The starting design is an antibody Fv, made of heavy-chain (HC) and light-chain (LC) variable domains, set against a sporulation protein from Eubacteriales, or possibly one domain of it.

Target sequence: MRGQKNDDVTRTDSAGVFADALGGETLLTLIGTRAVHIENYRSILVYTDSEIRIQCRHYILSVSGKKLKICYYDKDEMKISGRLEVIRFE

Starting design: VH: QVQLVQSGAEVKKPGSSVKVSCKASGYTFTSHDISWVRQAPGQGLEYLGIILPFDGAANYNEKFKGRVTITADKSTSTAYMELSSLRSEDTAVYYCARGSGPYQSVVGFGDVWGQGTMVTVSS VL: DVVMTQSPLSLPVTLGQPASISCRSSQSLQLVSGKTMLYWFQQRPGQSPRRLIYKASNLDSGVPDRFSGSGSGTDFTLKISRVEAEDVGVYYCMQDVDSPYTFGQGTKLEIK

Folding the sequences together gives this model.
């Protein structure tokens, strides 16, 4: 059964230490203007092909553009692709 | 036990529409996305699109955008795929498949599949 | 679109012998996080696809350990250490690193 194992949390001790050192911060990695990889988010608030809004610990991340889609995601990370135009922190 | 149970086979005329259902059980419906994949007779697998049931957002393979609509009904734990303007080349088995979710340690796409729904388009 | 290319497309194998299926992608399937977004599915005659391997090398629950996946970047391999009669079917690789998700053409495994 996927997605329910606590061993992902415990097995990521090195990754967990890294996330702890970041203090719960969201990491964004831009792949030019065609994609952004997002780590350490809390939830997805809005998902349209022109705007995707992500709840982070202390702010809402707004990604605006055209033909936006979430390529994949899990509880820890996601990748948004499309024509990225604006990234805003709210 | 986690299951995806699809609606029964359909025979359709060209130009009409079909709506296939995919009822989920054995897990929290909003905890995973649902994708739709089809397979023409004797051919490989082709992705149609995905829905995130927690907010109803859907995303489509551009090849089918404009003809495919994917929806979800949280109250019945059921996802739907509707394909319009049917052509003979749309004859295929249509599958739903479970995938990722915002609250899961994700093991990725396709851990559970529906049984498939044969859609035959003929005049 | 990410193009997924399998070889061979037809794979006759003697029972008890090993089998190997190759999958190549037109771009890297590795995420910035290091995860590799490559999957292997088995489709037995008349059945729905069944996932064997997720994220390149992780064996799904209930899949026999004679199946294994390996590879990175753009080159991936599914291996069966000893083919059994129940392994007959079509095997597909698949990526979900970018949308649309795409599958290889399939490899039909038969007992000769």
């Amino acid at each position: 059964m996927r997605g329910q194992k606590n061993d992902d949390v415990t097995r990521t001790d090195s990754a967990g230490v890294f996330a702890d050192a970041l203090g719960g911060e969201t990491l964004l990695t831009l792949i030019g203007t065609r994609a952004v990889h997002i780590e350490n988010y809390r939830s997805i608030l809005v998902y349209t092909d022109s705007e995707i809004r992500i709840q982070c610990r202390h702010y809402i991340l707004s990604v605006s553009g055209k033909k936006l889609k979430i390529c994949y995601y899990d509880k820890d990370e996601m990748k948004i692709s499309g024509r990225l135009e604006v990234i805003r922190f709210e | 036990q986690v299951q995806l149970v699809q609606s029964g086979a359909e025979v359709k005329k060209p130009g009409s529409s079909v709506k296939v259902s995919c009822k989920a059980s054995g897990y929290t419906f909003t905890s995973h996305d649902i994708s739709w994949v089809r397979q023409a007779p004797g051919q490989g697998l082709e992705y149609l699109g995905i829905i995130l049931p927690f907010d109803g957002a859907a995303n489509y393979n551009e090849k089918f955008k404009g003809r495919v609509t994917i929806t979800a009904d949280k109250s019945t734990s059921t996802a739907y795929m509707e394909l319009s303007s049917l052509r003979s080349e749309d004859t295929a088995v249509y599958y739903c498949a479970r995938g990722s979710g915002p609250y899961q340690s994700v093991v990725g796409f396709g851990d559970v599949w529906g049984q498939g729904t044969m859609v035959t388009v003929s005049s | 679109d990410v193009v997924m290319t399998q070889s061979p497309l037809s794979l006759p194998v003697t029972l008890g012998q090993p089998a190997s299926i190759s999958c190549r992608s037109s771009q890297s399937l590795q995420l910035v996080s290091g995860k590799t977004m490559l999957y292997w599915f088995q489709q037995r005659p008349g059945q729905s696809p069944r996932r064997l391997i997720y994220k390149a090398s992780n064996l799904d629950s209930g899949v026999p350990d004679r199946f294994s996946g390996s590879g990175s970047g753009t080159d991936f391999t599914l291996k069966i250490s000893r083919v059994e009669a129940e392994d007959v079917g079509v095997y597909y690789c698949m990526q979900d690193v970018d949308s649309p998700y795409t599958f290889g053409q399939g490899t039909k495994l038969e007992i000769k």

All structures and binding outcomes here are computed predictions, not measurements. Numbering runs sequentially along each chain rather than by an antibody scheme, and residues without an HC or LC label belong to the target.

The Fv sits mainly on the target's strands. In CDR-H2, HC L52 lies against Y47 and Y73, HC F54 against I44, HC A57 against Y47 and HC N59 against K69. In CDR-H3, HC S100 and HC P102 meet Y73, while HC Q104 pairs its backbone with that of K75.

From CDR-L1, LC L31 and LC M37 rest on Y72, LC V32 covers T29 and H37, LC S33 hydrogen-bonds to E77, and LC K35 forms salt bridges with D74 and E77. CDR-L3 adds hydrogen bonds from LC V97 to K79 and from LC Y101 to C71. Each variant is built on and compared with the working design, the best so far, which is initially this one.

The first variant combines HC G101Y with LC K35D, and predicted binding is reduced. It has no reliable pose, so any explanation rests on the old contacts. Aspartate puts a negative charge where lysine paired with D74 and E77, and tyrosine adds bulk where glycine only grazed Y73, D74 and K75. Either could be responsible.

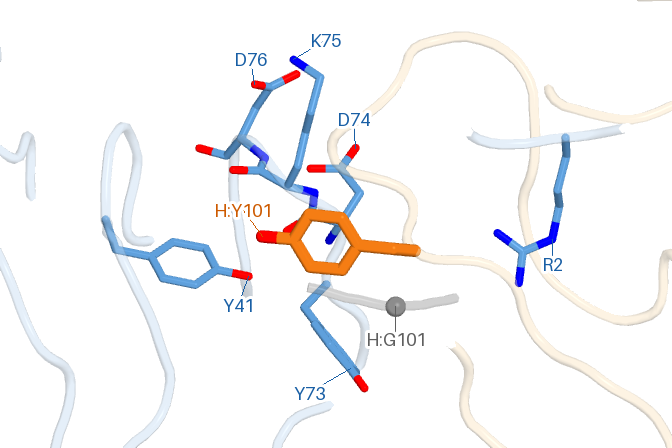
HC G101Y is laid onto the earlier pose near target Y73, D74 and K75, with the old residue in gray, the new in orange and the target's residues in blue. Throughout, dashed lines are the polar contacts of just the one model drawn; the description keeps to bonds found in a majority of the models.

HC G108N with LC S33E scores below the working design. HC G108 had no lasting target contact, whereas LC S33 hydrogen-bonded to E77. A glutamate might be repelled by that acidic partner, but the variant's own contacts are uncertain.

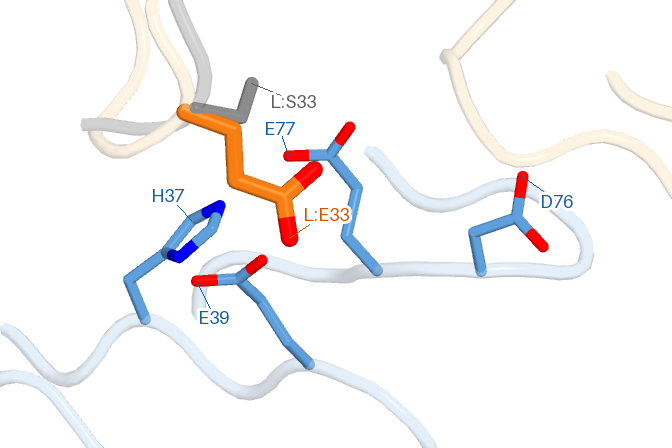
LC S33E is overlaid on the earlier pose beside target H37, E39 and E77.

Pairing HC H32W with LC Y101I is computed to be unfavorable. LC Y101 lay against C71 and hydrogen-bonded to its backbone, a bond that an isoleucine side chain cannot make. HC H32 had no regular target partner, and without a dependable pose the tryptophan's effect is unknown.

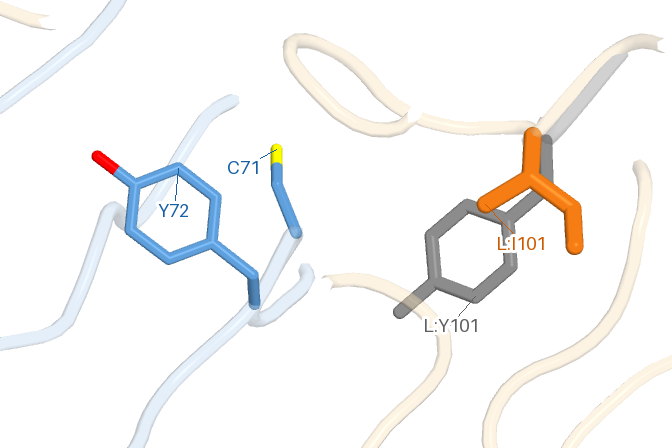
LC Y101I is placed on the earlier pose next to target C71 and Y72.

HC N59Q alone leaves predicted binding essentially unchanged. The longer amide keeps the contact with K69 and reaches Y47, touching it and forming a hydrogen bond. Elsewhere, HC D55 gains a hydrogen bond to the Y47 backbone, while LC V97 loses its bond to K79. The gains and the loss may cancel, and the mutation is not kept.

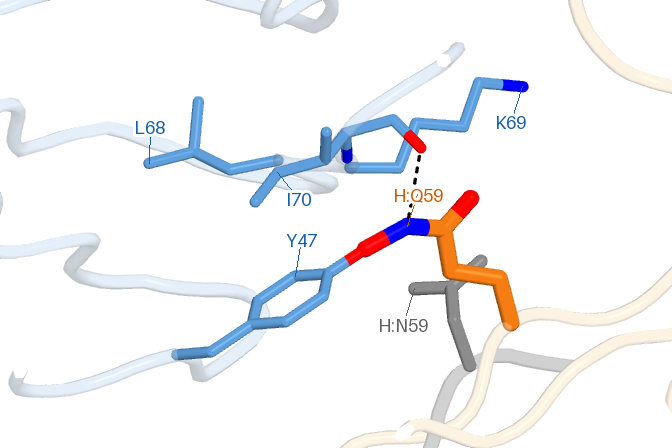
HC N59Q is shown with target Y47 and K69.

The variant carrying HC L52S and HC Q104N underperforms in silico and cannot be placed with confidence. Serine lacks the nonpolar surface that leucine offered Y47 and Y73, a plausible cost. HC Q104 bonded to K75 through its backbone, which asparagine could in principle also do.

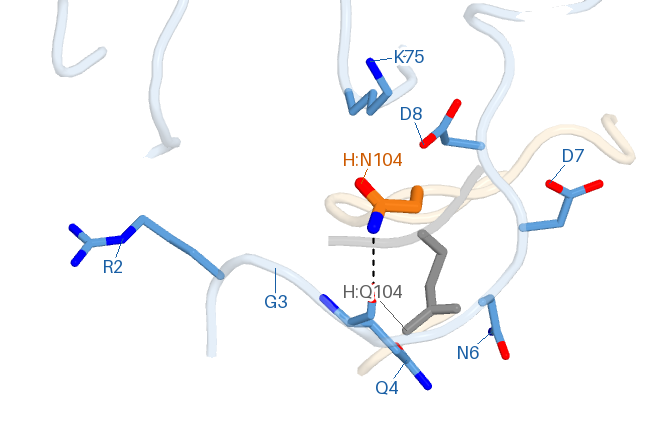
HC Q104N appears with target K75 and N-terminal residues including R2 and Q4.

With HC L52M and HC G101F, the Fv is predicted to bind more weakly. Methionine is still hydrophobic but lacks the branched shape that met Y47 and Y73. Phenylalanine could crowd the spot where glycine brushed Y73 through K75. No trustworthy pose is available to settle which matters.

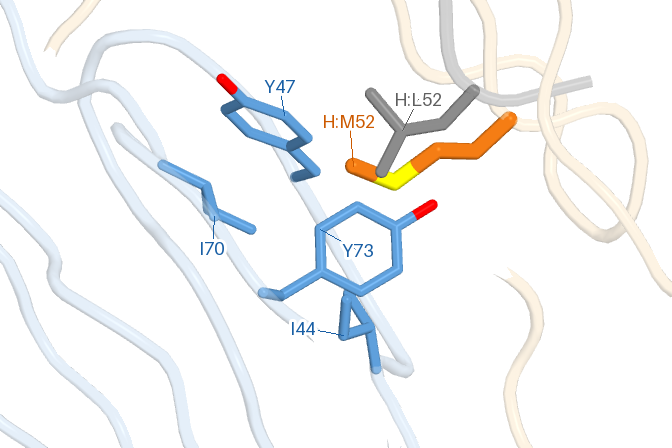
HC L52M is drawn among target I44, Y47 and Y73.

HC L52T together with HC G99T scores below the working design. Threonine is shorter and more polar than the leucine that touched Y47 and Y73. HC G99 made no consistent target contact, though a branched side chain there might reshape CDR-H3. The new pose is unresolved, and these HC L52 replacements all come with a second mutation, so the case for leucine is only suggestive.

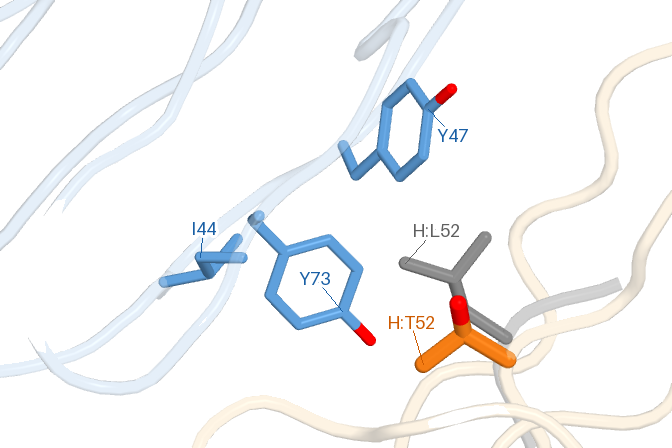
Target I44, Y47 and Y73 are shown around HC L52T.

For HC G99A plus LC S33G, predicted binding is reduced. Glycine removes the hydroxyl with which LC S33 could bond to E77, and alanine may restrict a CDR-H3 backbone that benefits from glycine's freedom. Both are inferences, since the variant finds no clear placement.

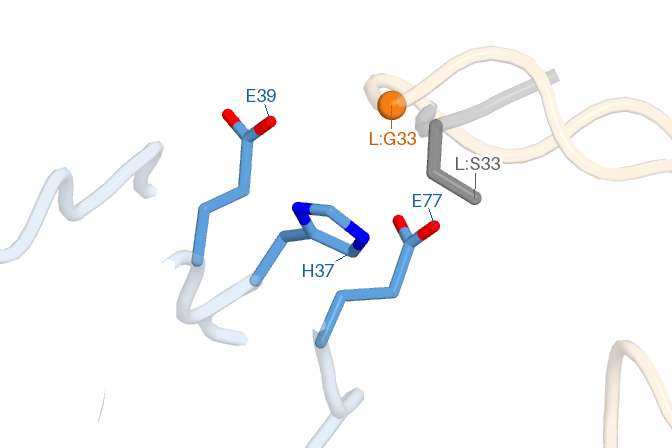
LC S33G is shown near target H37, E39 and E77.

LC S33Q and LC S99N together are computed to be unfavorable, and their contacts cannot be assigned reliably. LC S99 only skimmed K69 and C71. Glutamine can hydrogen-bond, but may be too long to reproduce the bond from LC S33 to E77. A preference for a short polar side chain would fit the glutamate and glycine variants too.

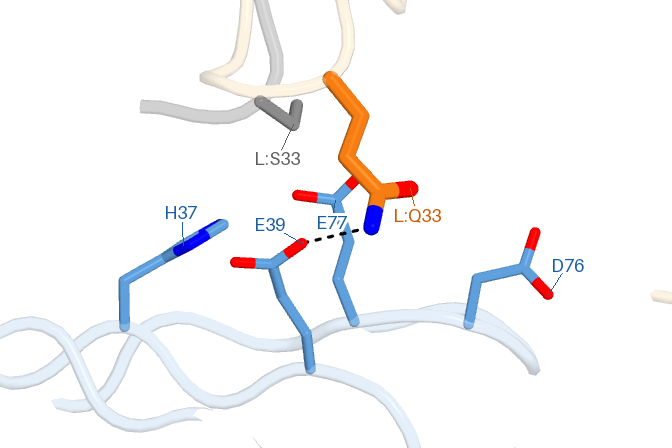
LC S33Q appears alongside target H37, E39, D76 and E77.

On its own, LC D98S underperforms in silico. The aspartate made only glancing contact with C71, K79 and S81, and the serine variant has no firm pose, so the contacts do not explain the result. One possibility is that the negative charge helps attract K79. The starting design remains the working design.

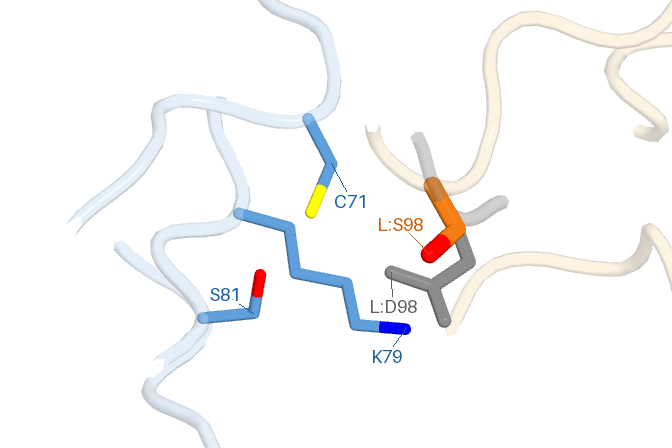
LC D98S is drawn with target C71, K79 and S81.

HC Q104S combined with LC V32P scores far above the working design. Proline keeps valine's contacts with T29 and H37, while serine only grazes K75, where glutamine had a backbone hydrogen bond. The pose shifts: HC S100 now touches D74, LC S99 hydrogen-bonds to K69, and HC L52 leaves Y47. Proline restricts the backbone and may hold CDR-L1 in a useful shape, or the smaller serine may let CDR-H3 settle differently. Neither can be credited alone, and both are carried forward.

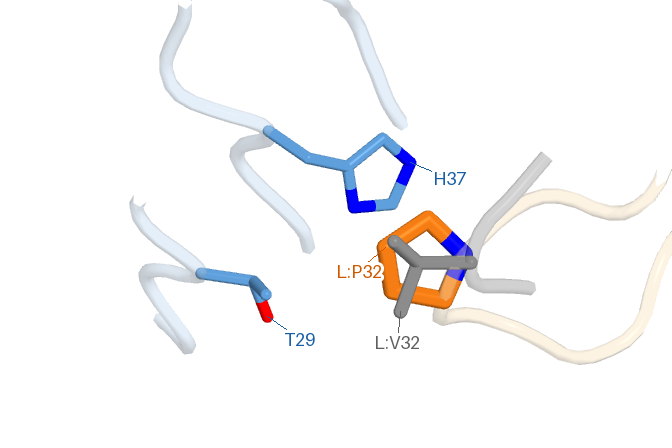
LC V32P is shown with target T29 and H37.

Adding HC D55W and LC S99Y makes little difference to predicted binding. Tryptophan extends aspartate's contact with Y47 to I44, and HC L52 returns to Y47 as the pose moves. Tyrosine trades serine's hydrogen bond to K69 for packing against K69 and C71. The added aromatic surface may simply offset the lost polar contact, and neither mutation is retained.

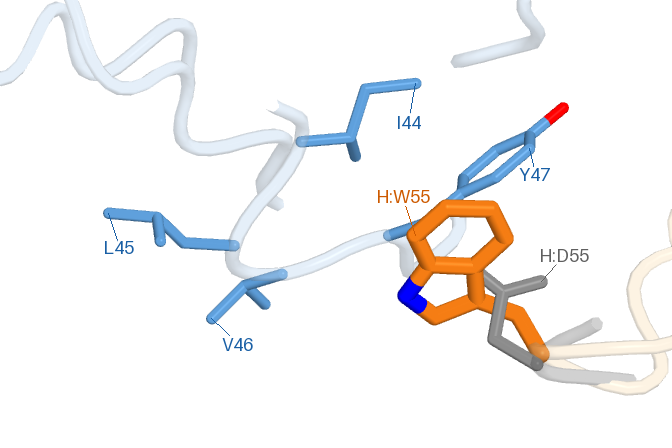
HC D55W appears beside target I44, L45, V46 and Y47.

With HC D55S and LC D98G, the Fv is predicted to bind much more weakly. In the working design, HC D55 rests on Y47 and LC D98 forms a salt bridge with K79. Serine hardly reaches Y47, and glycine gives up the bridge, keeping only a faint contact with C71. The pose also shifts, and LC S99 loses its bond to K69. Taken with LC D98S, this suggests that the LC aspartate matters, though HC D55S may share the blame.

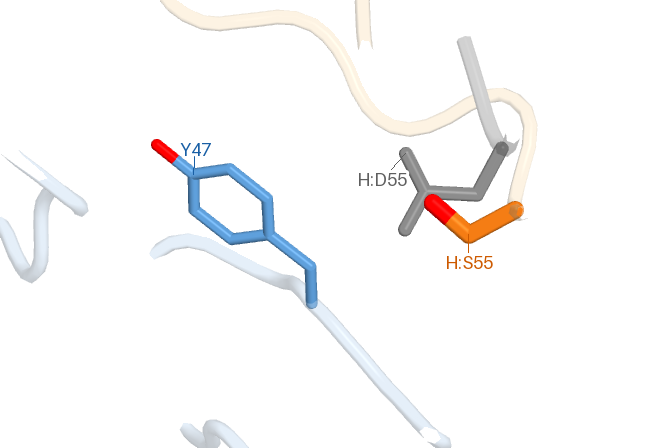
HC D55S is shown next to target Y47.

LC M37L with LC S99Y scores about level with the working design. Leucine lies against Y72 as methionine did, and tyrosine again replaces the hydrogen bond to K69 with packing on K69 and C71. These look like even exchanges, and the pair is not adopted.

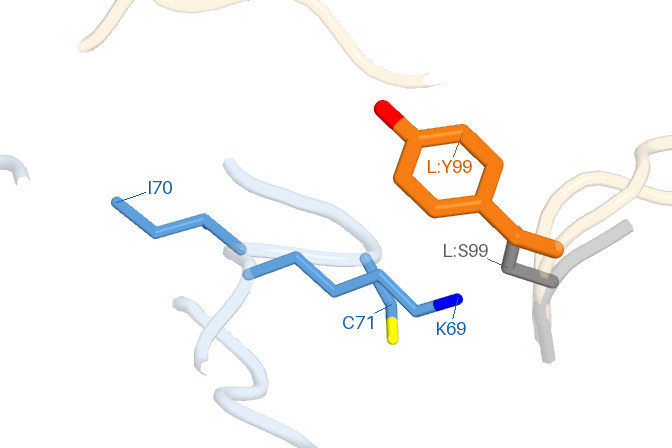
LC S99Y is drawn with target K69, I70 and C71.

HC G101S with LC M37L outperforms the working design in silico. Local contacts do not explain why: serine, like glycine, only brushes Y73, D74 and K75, and leucine stays on Y72. The pose shifts, however. HC D33 gains a hydrogen bond to Y73, HC L52 meets Y47 and HC F54 meets I44, while HC D55 parts from Y47, HC S100 from D74 and HC P102 from I44. The benefit may come from this reseating. The neutral result for LC M37L with LC S99Y hints at a role for HC G101S without isolating it. Both mutations enter the working design.

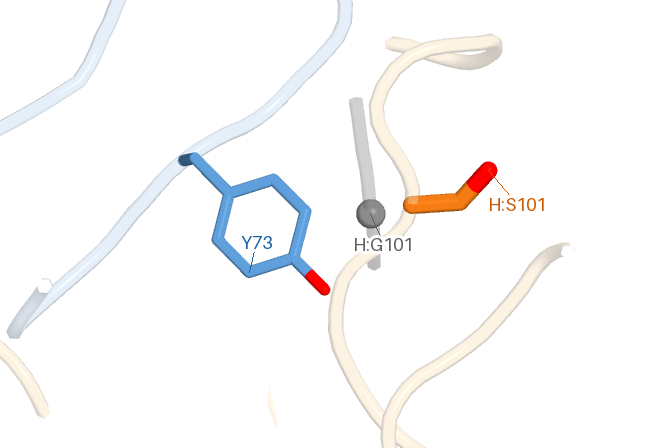
HC G101S appears with target Y73.

With HC D55L as the only mutation, predicted binding is improved. Aspartate by now scarcely touched Y47, whereas leucine packs against I44. The HC Y60 backbone gains a hydrogen bond to K69 and LC L31 reaches K79, while HC F54 leaves I44 and HC N59 loses a hydrogen bond it had formed with Y47. An aliphatic side chain probably suits nonpolar I44 better than a charged one does. Touching I44 is no guarantee, since tryptophan did so without net gain, albeit in an earlier design and alongside another mutation. HC D55L is carried forward.

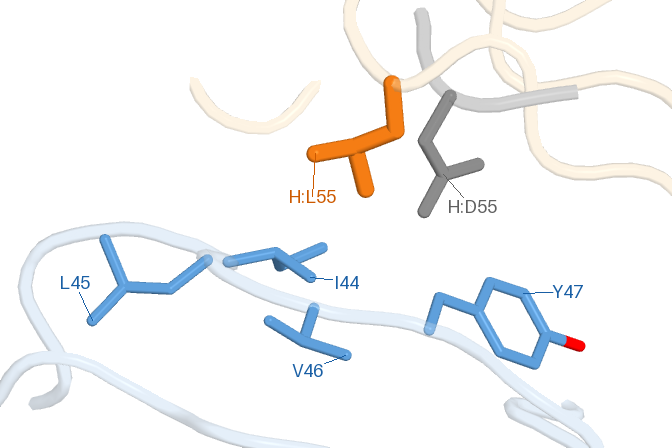
HC D55L is shown beside target I44, L45, V46 and Y47.

HC N59S is computed to be roughly neutral. Serine gives up asparagine's contact with K69 and hydrogen-bonds to Y47, while HC E62 forms a salt bridge with K69 and HC F54 returns to I44. As with glutamine here, the contacts rearrange without a clear benefit, so the asparagine stays.

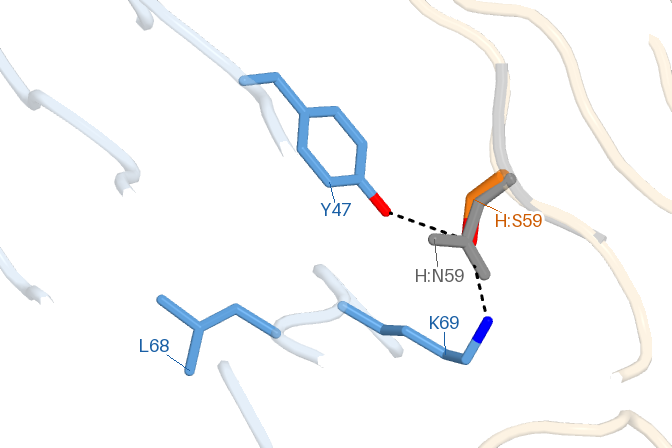
HC N59S is drawn with target Y47, L68 and K69.

The best design overall carries HC D55L, HC G101S, HC Q104S, LC V32P and LC M37L. It is predicted to bind far more tightly than the starting design, and its interface is modelled with confidence.

Final design: VH: QVQLVQSGAEVKKPGSSVKVSCKASGYTFTSHDISWVRQAPGQGLEYLGIILPFLGAANYNEKFKGRVTITADKSTSTAYMELSSLRSEDTAVYYCARGSSPYSSVVGFGDVWGQGTMVTVSS VL: DVVMTQSPLSLPVTLGQPASISCRSSQSLQLPSGKTLLYWFQQRPGQSPRRLIYKASNLDSGVPDRFSGSGSGTDFTLKISRVEAEDVGVYYCMQDVDSPYTFGQGTKLEIK

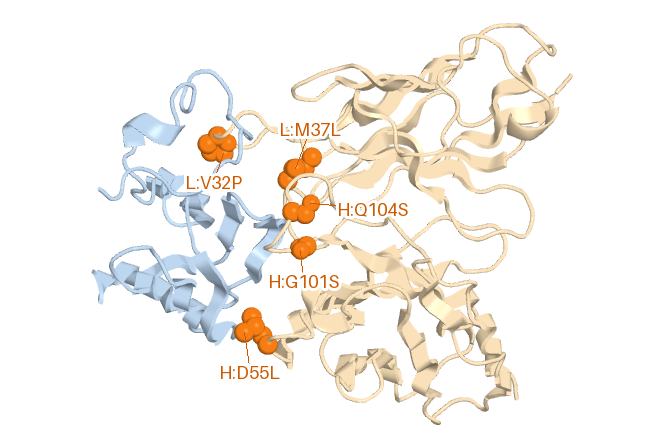
The whole final complex is shown with the target in pale blue, the binder in pale orange and the side chains that differ from the start as orange spheres.

The predictions favor a binder that covers the target's aromatic and aliphatic side chains with medium-sized nonpolar ones: HC L52 on Y47 and Y73, HC L55 on I44, and LC L31 and LC L37 on Y72. Hydrogen bonds accompany this packing, from HC D33 and HC S100 to Y73, from LC K55 to Y72 and from LC Y101 to the C71 backbone. Compact loop residues also appear welcome, namely LC P32 against T29 and H37, and HC S101 and HC S104 near K75, though each arrived as part of a pair. In the final pose, HC S104 makes the backbone hydrogen bond to K75 once made by glutamine.

They also favor matched charges. The acidic D74, D76 and E77 are met by LC K35, with the short hydroxyl side chain of LC S33 beside E77, and aspartate is preferred at LC position 98, near K79. There is more latitude at HC position 59, which accepts asparagine, glutamine or serine, and at LC position 99, where tyrosine seems tolerated.

The most direct computed warning is against removing LC D98. The paired variants further advise against acidic residues facing the target's acidic patch, aromatic bulk at HC position 101, and replacing HC L52, HC G99, LC S33 or LC Y101.